# Reading a minibinder interface on Gll4341

Target, the Gll4341 protein from Gloeobacterales: MNRKRLSHLHKQLQKLAAYGPDWDGYGAAPVSGLALAAAEQFLQSEWLDGIASVYRPAIEPLHSGGLRIDWATTDPEAEDDAYVEVTIDAQGQIHWLAVLGEDTLQLDATVEEAAVRTAETLKT

Starting design, a minibinder of 92 residues: MSEKERELRRRLRDLEEAVVRYRNNGDEDDDEVIEAAEELAEFVDSELPDDPELLQKVLRLQEILFDEDRGQTEVIRQFVKLRFQIRFRLNR

Predicted structure:
């Protein structure tokens, strides 16, 4: 993943830190400090540099005080491309999910495991 | 911020929560996903008539849900594609 996309994710993460209670109009919790800290640590991993440019990153807050970082292809004609999401709950716990071919892969992960697996899935 | 955008966000969340439970319980327990997808389709059809492409994406997920040969991964993939389309519209 190029450094400009990574810098954009860091800026979006800082914006999430400013979200107050009820940011979605349905009683959402603010994004927790633990989730923000885990996301910041994850985004600092050098493993993410290996993510192929065809996969576009996005970040968004979750209703329960967590956040999600995900990658999907920007090619509208791709039907079986890899997809990865890293979900960080309000306690800073990380769930890693990938869709790859006909398989869904999941694990509860450390920051390092999530970064390594994301890079391995989305290389080339 | 509009009432329609908030309702779209709520229905997407309901669908996502159903997909997470379906993902964790295997593909034999898809009733909640079917119900949430139907409610989203009805909302998009009635309240967002200027966006036929979004309706087509919801209908695509419904088609996969009723495909007897489908696997769990196909449902998750189509949900992810739909979520990206909704998120793009909500983030402008």
């Amino acid at each position: 993943m190029n450094r400009k996309r990574l810098s954009h994710l860091h800026k979006q993460l800082q914006k999430l830190a400013a979200y107050g209670p009820d940011w979605d109009g349905y009683g959402a919790a603010p994004v927790s400090g633990l989730a923000l800290a885990a996301a910041e640590q994850f985004l600092q991993s050098e493993w993410l540099d290996g993510i192929a440019s065809v996969y576009r990153p996005a970040i968004e807050p979750l209703h329960s005080g967590g956040l999600r970082i995900d990658w999907a292809t920007t090619d509208p004609e791709a039907e079986d491309d890899a997809y990865v999401e890293v979900t960080i709950d309000a306690q800073g716990q990380i769930h890693w999910l990938a869709v790859l071919g006909e398989d869904t892969l999941q694990l509860d992960a450390t920051v390092e495991e999530a970064a390594v697996r994301t890079a391995e899935t989305l290389k080339t | 911020m509009s009432e329609k955008e908030r309702e779209l966000r709520r229905r997407l969340r309901d669908l996502e929560e159903a997909v997470v439970r379906y993902r964790n319980n295997g593909d034999e327990d898809d009733d909640e996903v079917i119900e949430a997808a139907e409610e989203l389709a009805e909302f998009v059809d009635s309240e967002l008539p200027d966006d036929p492409e979004l309706l087509q994406k919801v209908l695509r997920l419904q088609e996969i849900l009723f495909d007897e040969d489908r696997g769990q991964t196909e449902v998750i993939r189509q949900f992810v594609k739909l979520r990206f389309q909704i998120r793009f519209r909500l983030n402008r």

The site on the target combines strands and loops. The strands present charged side chains (Glu60, Arg68, Asp70, Glu85) alongside Tyr83, Leu97, Val99, Thr104 and Gln106. The loops contribute Trp23 to Tyr26, His63, Glu79 to Asp81, Gly101 and Glu102. The binder faces this surface with helices 1 and 4.

Every structure and outcome here is a computational prediction, not a measurement. Each step makes substitutions in the parent, the best design so far, and is compared with it. Substitutions always refer to the binder, and target residues are identified as such.

## The contact faces of helices 1 and 4

Step 1 pairs Glu7Ala with Arg77Leu. In helix 1, Glu7 hydrogen-bonds to target Tyr26. In helix 4, Arg77 lies against target Asp80 and Val99 and hydrogen-bonds to the backbone of target Gly101. The variant ranks far lower, and its placement on the target is uncertain. Neither new side chain can form hydrogen bonds, a plausible cost, though the two effects cannot be separated.

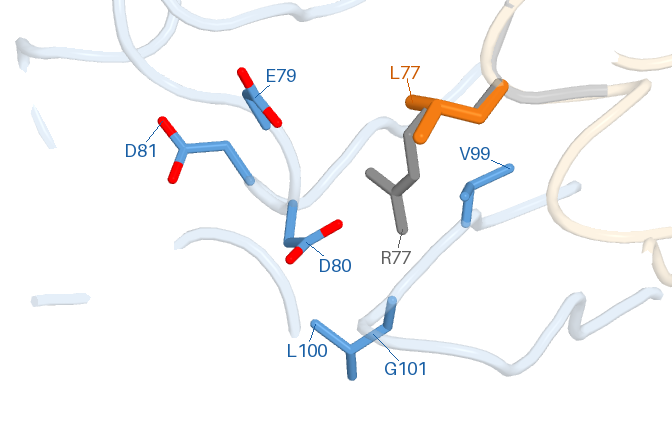
Arg77Leu laid onto the parent's pose near target Asp80, Val99 and Gly101, with the old side chain gray, the new one orange and target residues blue. Here and below, any dashes link polar atoms that lie close in one sampled model; only those that persist from model to model count as bonds in the text.

Step 2 combines Arg6Leu, Glu7Asp, Arg83Gln and Arg87Lys. Arg6 and Glu7 meet the target's Tyr26 loop. In helix 4, Arg83 hydrogen-bonds to target Tyr83 and forms a salt bridge with target Glu85, while Arg87 bridges to target Glu60 and Asp70. Both sit near the target's similarly charged Arg68. Binding is predicted to weaken sharply, and no reliable complex emerges. Glutamine lacks arginine's charge and lysine its broad guanidinium group, so disrupted salt bridges are one possible cause.

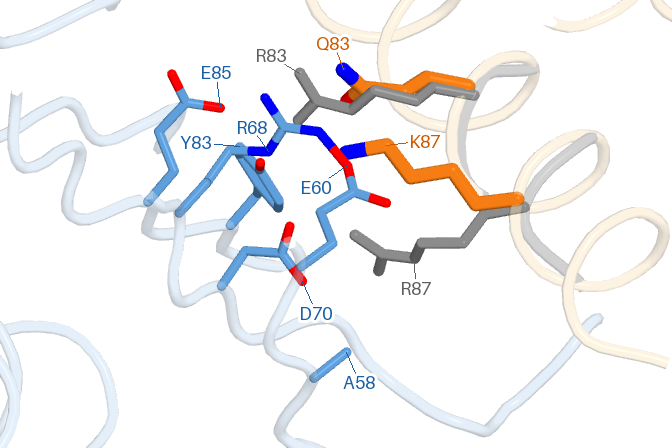
Arg87Lys and Arg83Gln laid onto the parent's pose, with target Glu60, Arg68, Asp70, Tyr83 and Glu85.

Step 3 makes Val80Trp and Arg87Phe in helix 4, where Val80 rests against target Tyr83 and Arg87 pairs with target Glu60 and Asp70. This design ranks much lower and cannot be placed with confidence. Tryptophan may be too bulky, and phenylalanine offers the carboxylates no counter-charge.

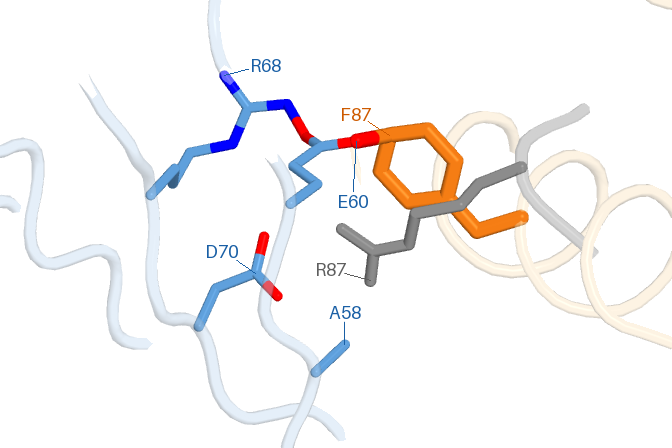
Arg87Phe with target Glu60, Arg68 and Asp70.

Step 4 tries Val80Trp with Arg9Ile. Val80 contacts target Tyr83, while Arg9 in helix 1 only grazes target Trp23 and Asp24. The ranking falls steeply, with the binding mode unresolved. Since the tryptophan is common to this step and step 3, crowding at position 80 is a reasonable suspicion, although it is never tested alone.

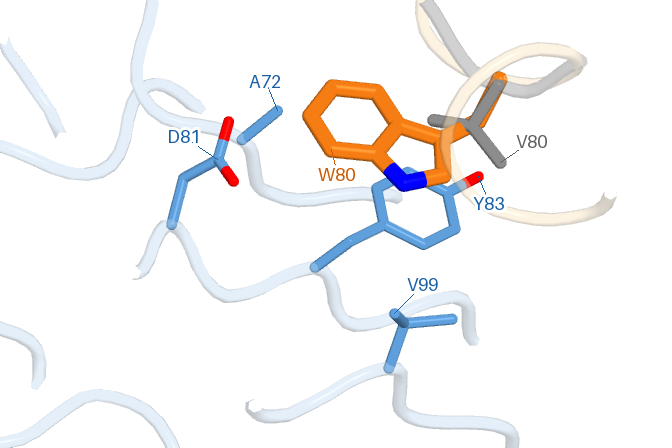
Val80Trp with target Ala72, Asp81, Tyr83 and Val99.

In step 5, Glu7Arg replaces a hydrogen-bond partner of target Tyr26, and Arg83Tyr replaces the residue that engages target Tyr83 and Glu85. Predicted binding is much weaker, and there is no dependable structure to inspect. Tyrosine can hydrogen-bond but cannot supply the positive charge for target Glu85. The charge reversal at position 7 may also contribute.

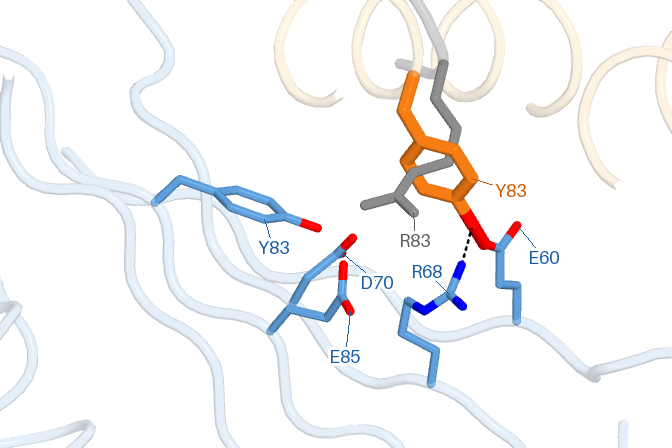
Arg83Tyr with target Arg68, Tyr83 and Glu85.

Step 6 brings together Arg23Gln and Arg83Trp. Arg23, in helix 1, lies across target Leu97 and Gln106 and hydrogen-bonds to the latter. Arg83 holds the salt bridge to target Glu85. The pair ranks far below the parent and finds no convincing position on the target. Glutamine's shorter reach and tryptophan's neutral bulk could each be responsible.

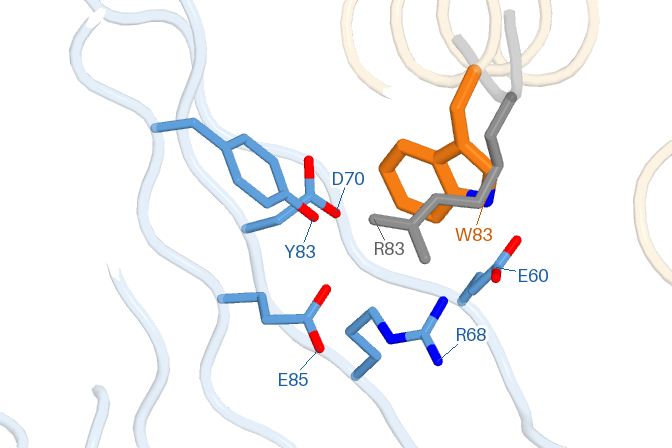
Arg83Trp with target Arg68, Tyr83 and Glu85.

## The Tyr26 loop and the periphery

Step 7 makes Glu7Lys and Arg10His in helix 1. Both original residues meet target Tyr26, Glu7 through a hydrogen bond and Arg10 through packing. The variant ranks higher and becomes the parent. Lys7 only brushes the target's ring, His10 sits against it, and binder Arg9 now rests on target Trp23. The Glu7 hydrogen bond is thus dispensable in this combination. An imidazole may suit the aromatic neighbor, but the gain belongs to the pair.

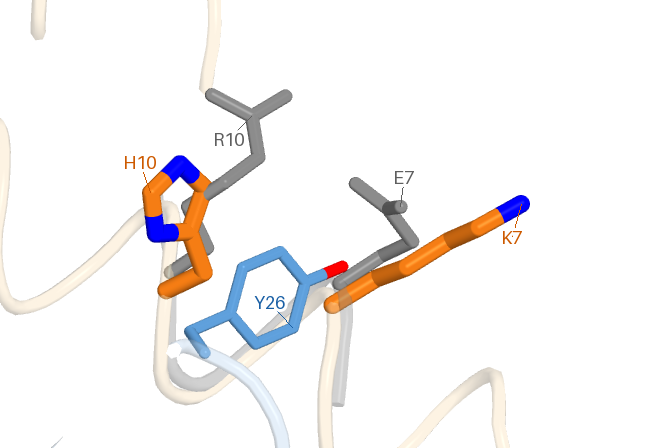
Arg10His and Glu7Lys with target Tyr26.

Step 8 combines Arg6Glu and Arg23Leu. In this parent, Arg6 lies against target Asp24, and Arg23 against target Leu97 and Gln106. The substitutions are predicted to weaken binding greatly. Glu6 stays beside target Asp24, placing two acids together, and Leu23 makes no lasting contact. Binder Lys81 and Phe84 gain contacts, but binder Thr73 loses its hydrogen bond to the backbone of target Thr104. Charge repulsion and lost reach are both plausible causes.

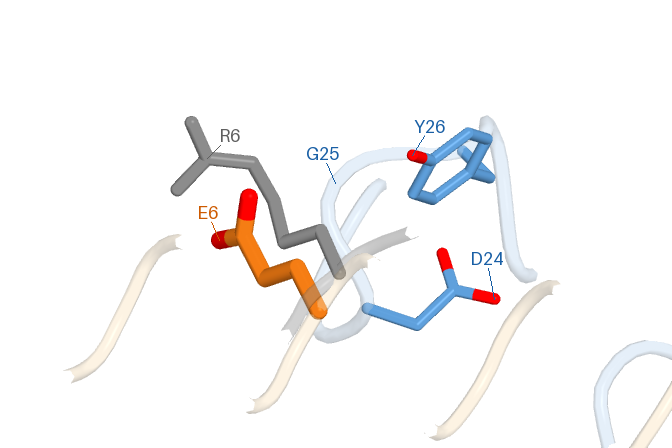
Arg6Glu with target Asp24, Gly25 and Tyr26.

Step 9 introduces Glu53Arg in helix 3 and Arg89His in helix 4, replacing residues with no consistent target contact. The design ranks higher, and both substitutions carry forward. Neither new residue engages the target, and binder Arg9 loses its packing with target Trp23. The contacts do not explain the gain.

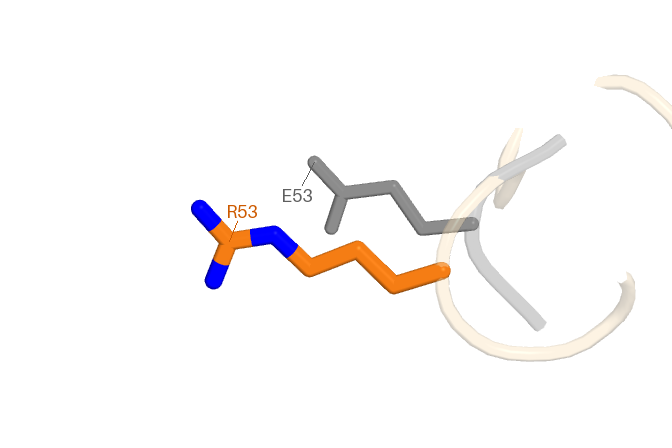
Glu53Arg, with no target residue near enough to be drawn.

## His63 and the strand surface

Step 10 makes Lys7Arg, Arg13Asn, Arg77His and Arg83Asp. In helix 1, Lys7 skims target Tyr26, and Arg13 packs and hydrogen-bonds with target His63. Arg77 now contacts target Val99 and the backbones of target Glu79 and Gly101, while Arg83 pairs with target Glu85. The result ranks far lower, without a trustworthy pose. Aspartate could repel target Glu85 and histidine may not reach the loop backbones, but neither effect is isolated.

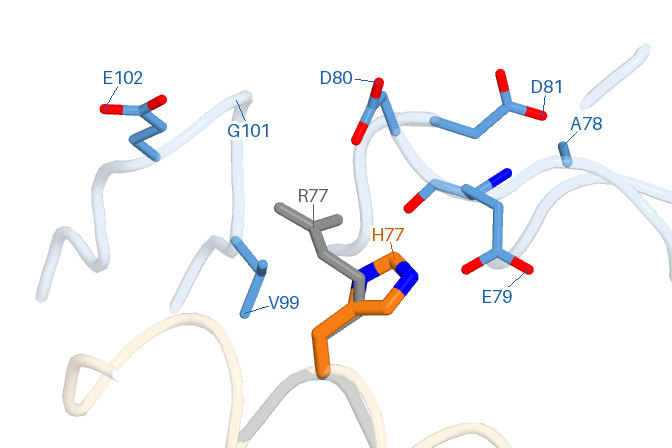
Arg77His laid onto the parent's pose, with target Glu79, Val99 and Gly101.

Step 11 changes helix 4 with Lys81Leu and Phe84His. Lys81 hydrogen-bonds to the backbone of target Ala78, and Phe84 covers target Asp70, Ala72 and Tyr83. Predicted binding drops sharply, leaving the arrangement of the complex in doubt. Leucine cannot make the side-chain hydrogen bond, and the smaller, more polar histidine may cover that patch less well.

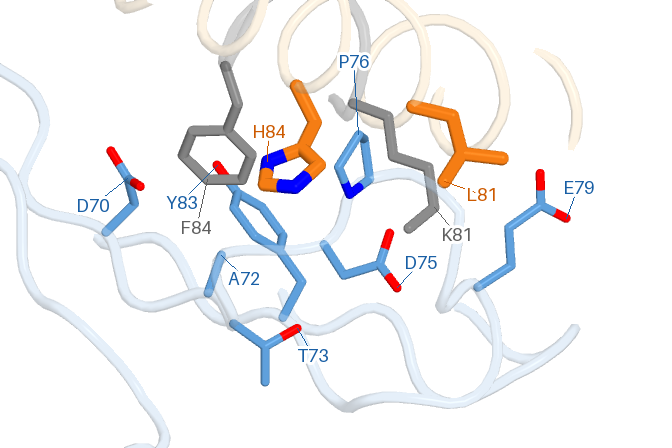
Phe84His and Lys81Leu with target Asp70, Ala72, Glu79 and Tyr83.

Step 12 pairs Lys7Leu, at a light contact with target Tyr26, with Arg13Asn, at the hydrogen bond to target His63. The ranking is essentially unchanged, and the parent stays. Leu7 settles against the tyrosine, and Asn13 touches the histidine without hydrogen-bonding. Binder Met1 loses contact with target Asp24, and binder Arg77 its bond to the backbone of target Glu79. Either both positions are tolerant, or added packing offsets the losses.

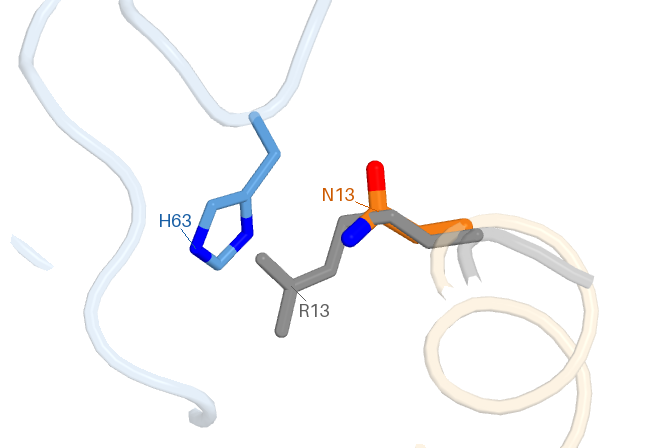
Arg13Asn with target His63.

Step 13 combines Lys7Arg and Arg23Glu. Lys7 lies at the edge of target Tyr26, while Arg23 spans target Leu97 and Gln106. This variant ranks much lower. Arg7 remains a marginal contact. Glu23 hydrogen-bonds to target Gln106 but no longer packs there or against target Leu97. Binder Met1 and Phe84 gain contacts, while binder Thr73 and Ile76 lose interactions with target Thr104. Together with step 8, this suggests that arginine's length helps seat this side of the interface, though both steps include a second substitution.

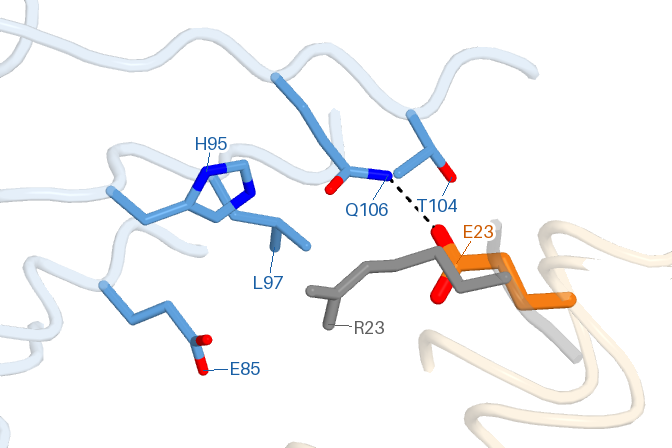
Arg23Glu with target Leu97, Thr104 and Gln106.

Step 14 makes Arg77Tyr and Arg87Met. Arg77 hydrogen-bonds to the backbones of target Glu79 and Gly101, and Arg87 forms salt bridges with target Glu60 and Asp70. Binding is predicted to weaken greatly. The binder shifts on the target, with Tyr77 hydrogen-bonding to target Asp81 and Met87 merely resting against target Glu60. Binder Arg6 and Arg23 lose their packing with target Tyr26 and Leu97, respectively. The two replaced arginines probably help hold helix 4 in register.

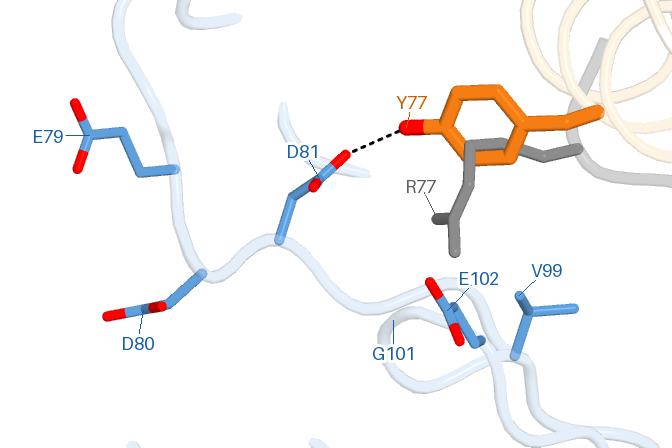
Arg77Tyr with target Glu79, Asp81, Val99 and Gly101.

Step 15 introduces His10Leu and Arg13Thr, whose original side chains meet target Tyr26 and His63, respectively. The design ranks lower. Both new residues keep those neighbors, but the hydrogen bond to target His63 disappears, as does the one from binder Arg77 to the backbone of target Glu79. Step 12 loses the same bonds without a drop, so they are an incomplete explanation. Losing the histidine ring or placing a β-branched threonine in the helix may matter.

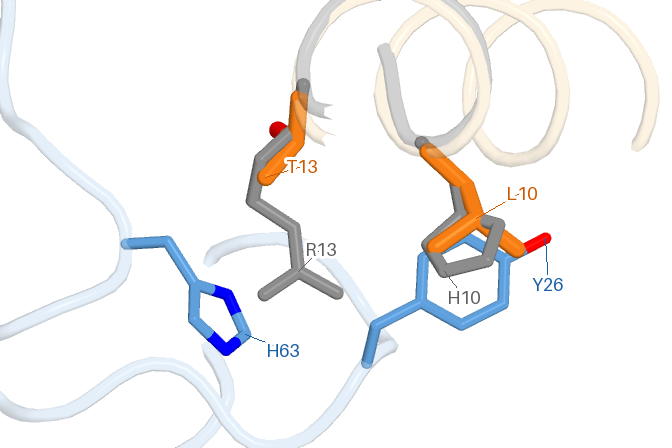
Arg13Thr and His10Leu with target Tyr26 and His63.

## The binder's N-terminus and the Tyr83 patch

Step 16 combines Arg6Lys, Arg9Leu, Phe66Ala and Val80Ile. Arg6 rests against target Tyr26 and Val80 against target Tyr83, while Arg9 and helix 3's Phe66 have no persistent target contact. The set is predicted to strengthen binding and becomes the parent. Lys6 lies along target Asp24, Gly25 and Tyr26, Ile80 keeps the contact with target Tyr83, and Leu9 and Ala66 stay clear. Binder Asn24 gains a hydrogen bond to target Gln106, while binder Met1 loses its packing with target Asp24. Lysine may fit the loop better, and isoleucine may fill space without tryptophan's bulk, but no single substitution can take the credit.

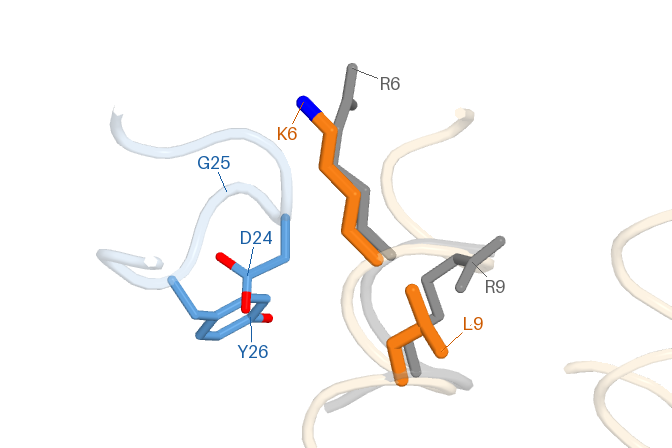
Arg6Lys and Arg9Leu with target Asp24, Gly25 and Tyr26.

Step 17 makes Arg83Leu and Arg87Phe, replacing the arginines that pair with target Glu85, Glu60 and Asp70 near target Arg68. The variant ranks far lower. Leu83 touches target Arg68 and Phe87 touches target Glu60, but the salt bridges and the hydrogen bond to target Tyr83 are gone. Binder Glu16 now lies near the like-charged target Glu85, and binder Arg23 and Asn24 lose their hydrogen bonds to target Gln106. Pairing with the acids apparently outweighs any repulsion from target Arg68.

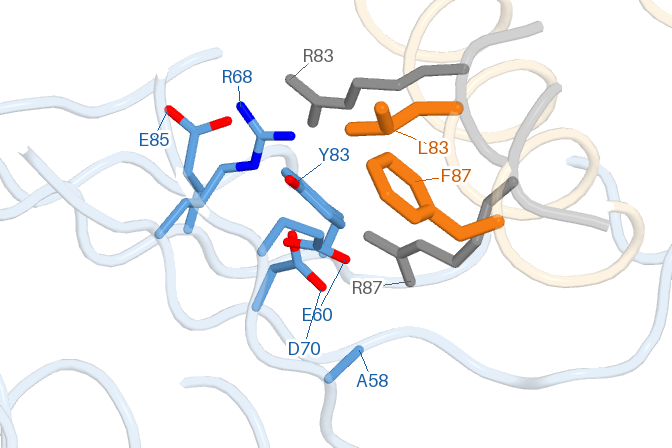
Arg83Leu and Arg87Phe with target Glu60, Arg68, Asp70, Tyr83 and Glu85.

Step 18 introduces Met1Phe and Lys6Phe. Met1, ahead of helix 1, lightly touches target Trp23 and Asp24, and Lys6 follows the target loop from Asp24 to Tyr26. Predicted binding weakens. Phe1 just grazes target Trp23, and Phe6 touches the same residues as the lysine. The contacts reveal little, though losing a positive charge beside target Asp24 may contribute.

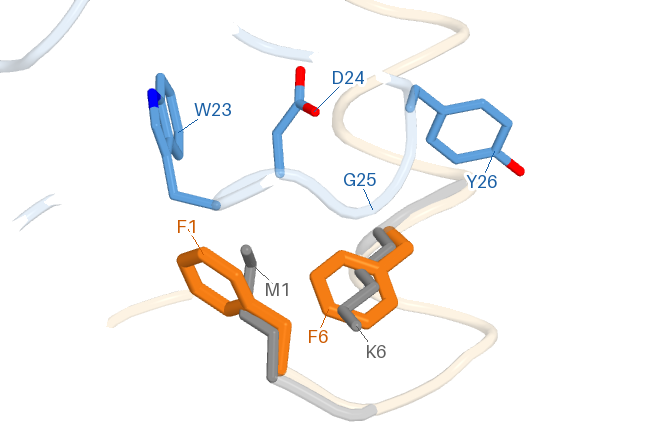
Lys6Phe and Met1Phe with target Trp23, Asp24, Gly25 and Tyr26.

## What this surface wants from a binder

The best design comes from step 16. It ranks far above the start and has a confidently predicted interface. It carries Arg6Lys, Glu7Lys, Arg9Leu, Arg10His, Glu53Arg, Phe66Ala, Val80Ile and Arg89His.

Final sequence: MSEKEKKLLHRLRDLEEAVVRYRNNGDEDDDEVIEAAEELAEFVDSELPDDPRLLQKVLRLQEILADEDRGQTEVIRQFIKLRFQIRFHLNR

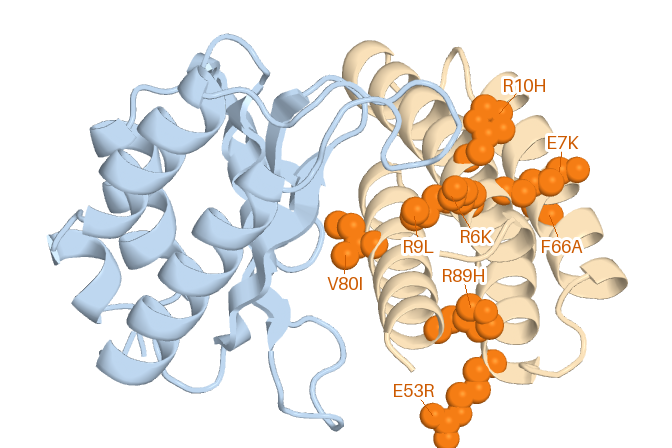
The final complex, with the target pale blue, the binder pale orange and the side chains that differ from the start as orange spheres.

On helix 4, the predictions favor long, positively charged hydrogen-bond donors: Arg83 for target Tyr83 and Glu85, Arg87 for target Glu60 and Asp70, and Arg77 for the loop backbones at target Asp81 and Gly101. Among them, a medium aliphatic side chain at position 80 and phenylalanine at 84 cover target Tyr83. Binder Thr73 and Ile76 meet the region around target Thr104, although neither is varied.

On helix 1, the predictions favor Arg23 reaching across target Leu97 to Gln106, with binder Asn24 beside it and the unvaried binder Glu16 pairing with target Arg68. Lysine at position 6 and histidine at 10 suit the target's Tyr26 loop. Positions 7 and 13 appear more flexible, since leucine and asparagine together leave the ranking about level.

The predictions disfavor tryptophan at binder position 80, an acid or an aromatic ring at 6, and replacing the arginines at 23, 77, 83 or 87. Each of these lessons rests on combined substitutions, but every variant that gives up one of those arginines ranks far lower.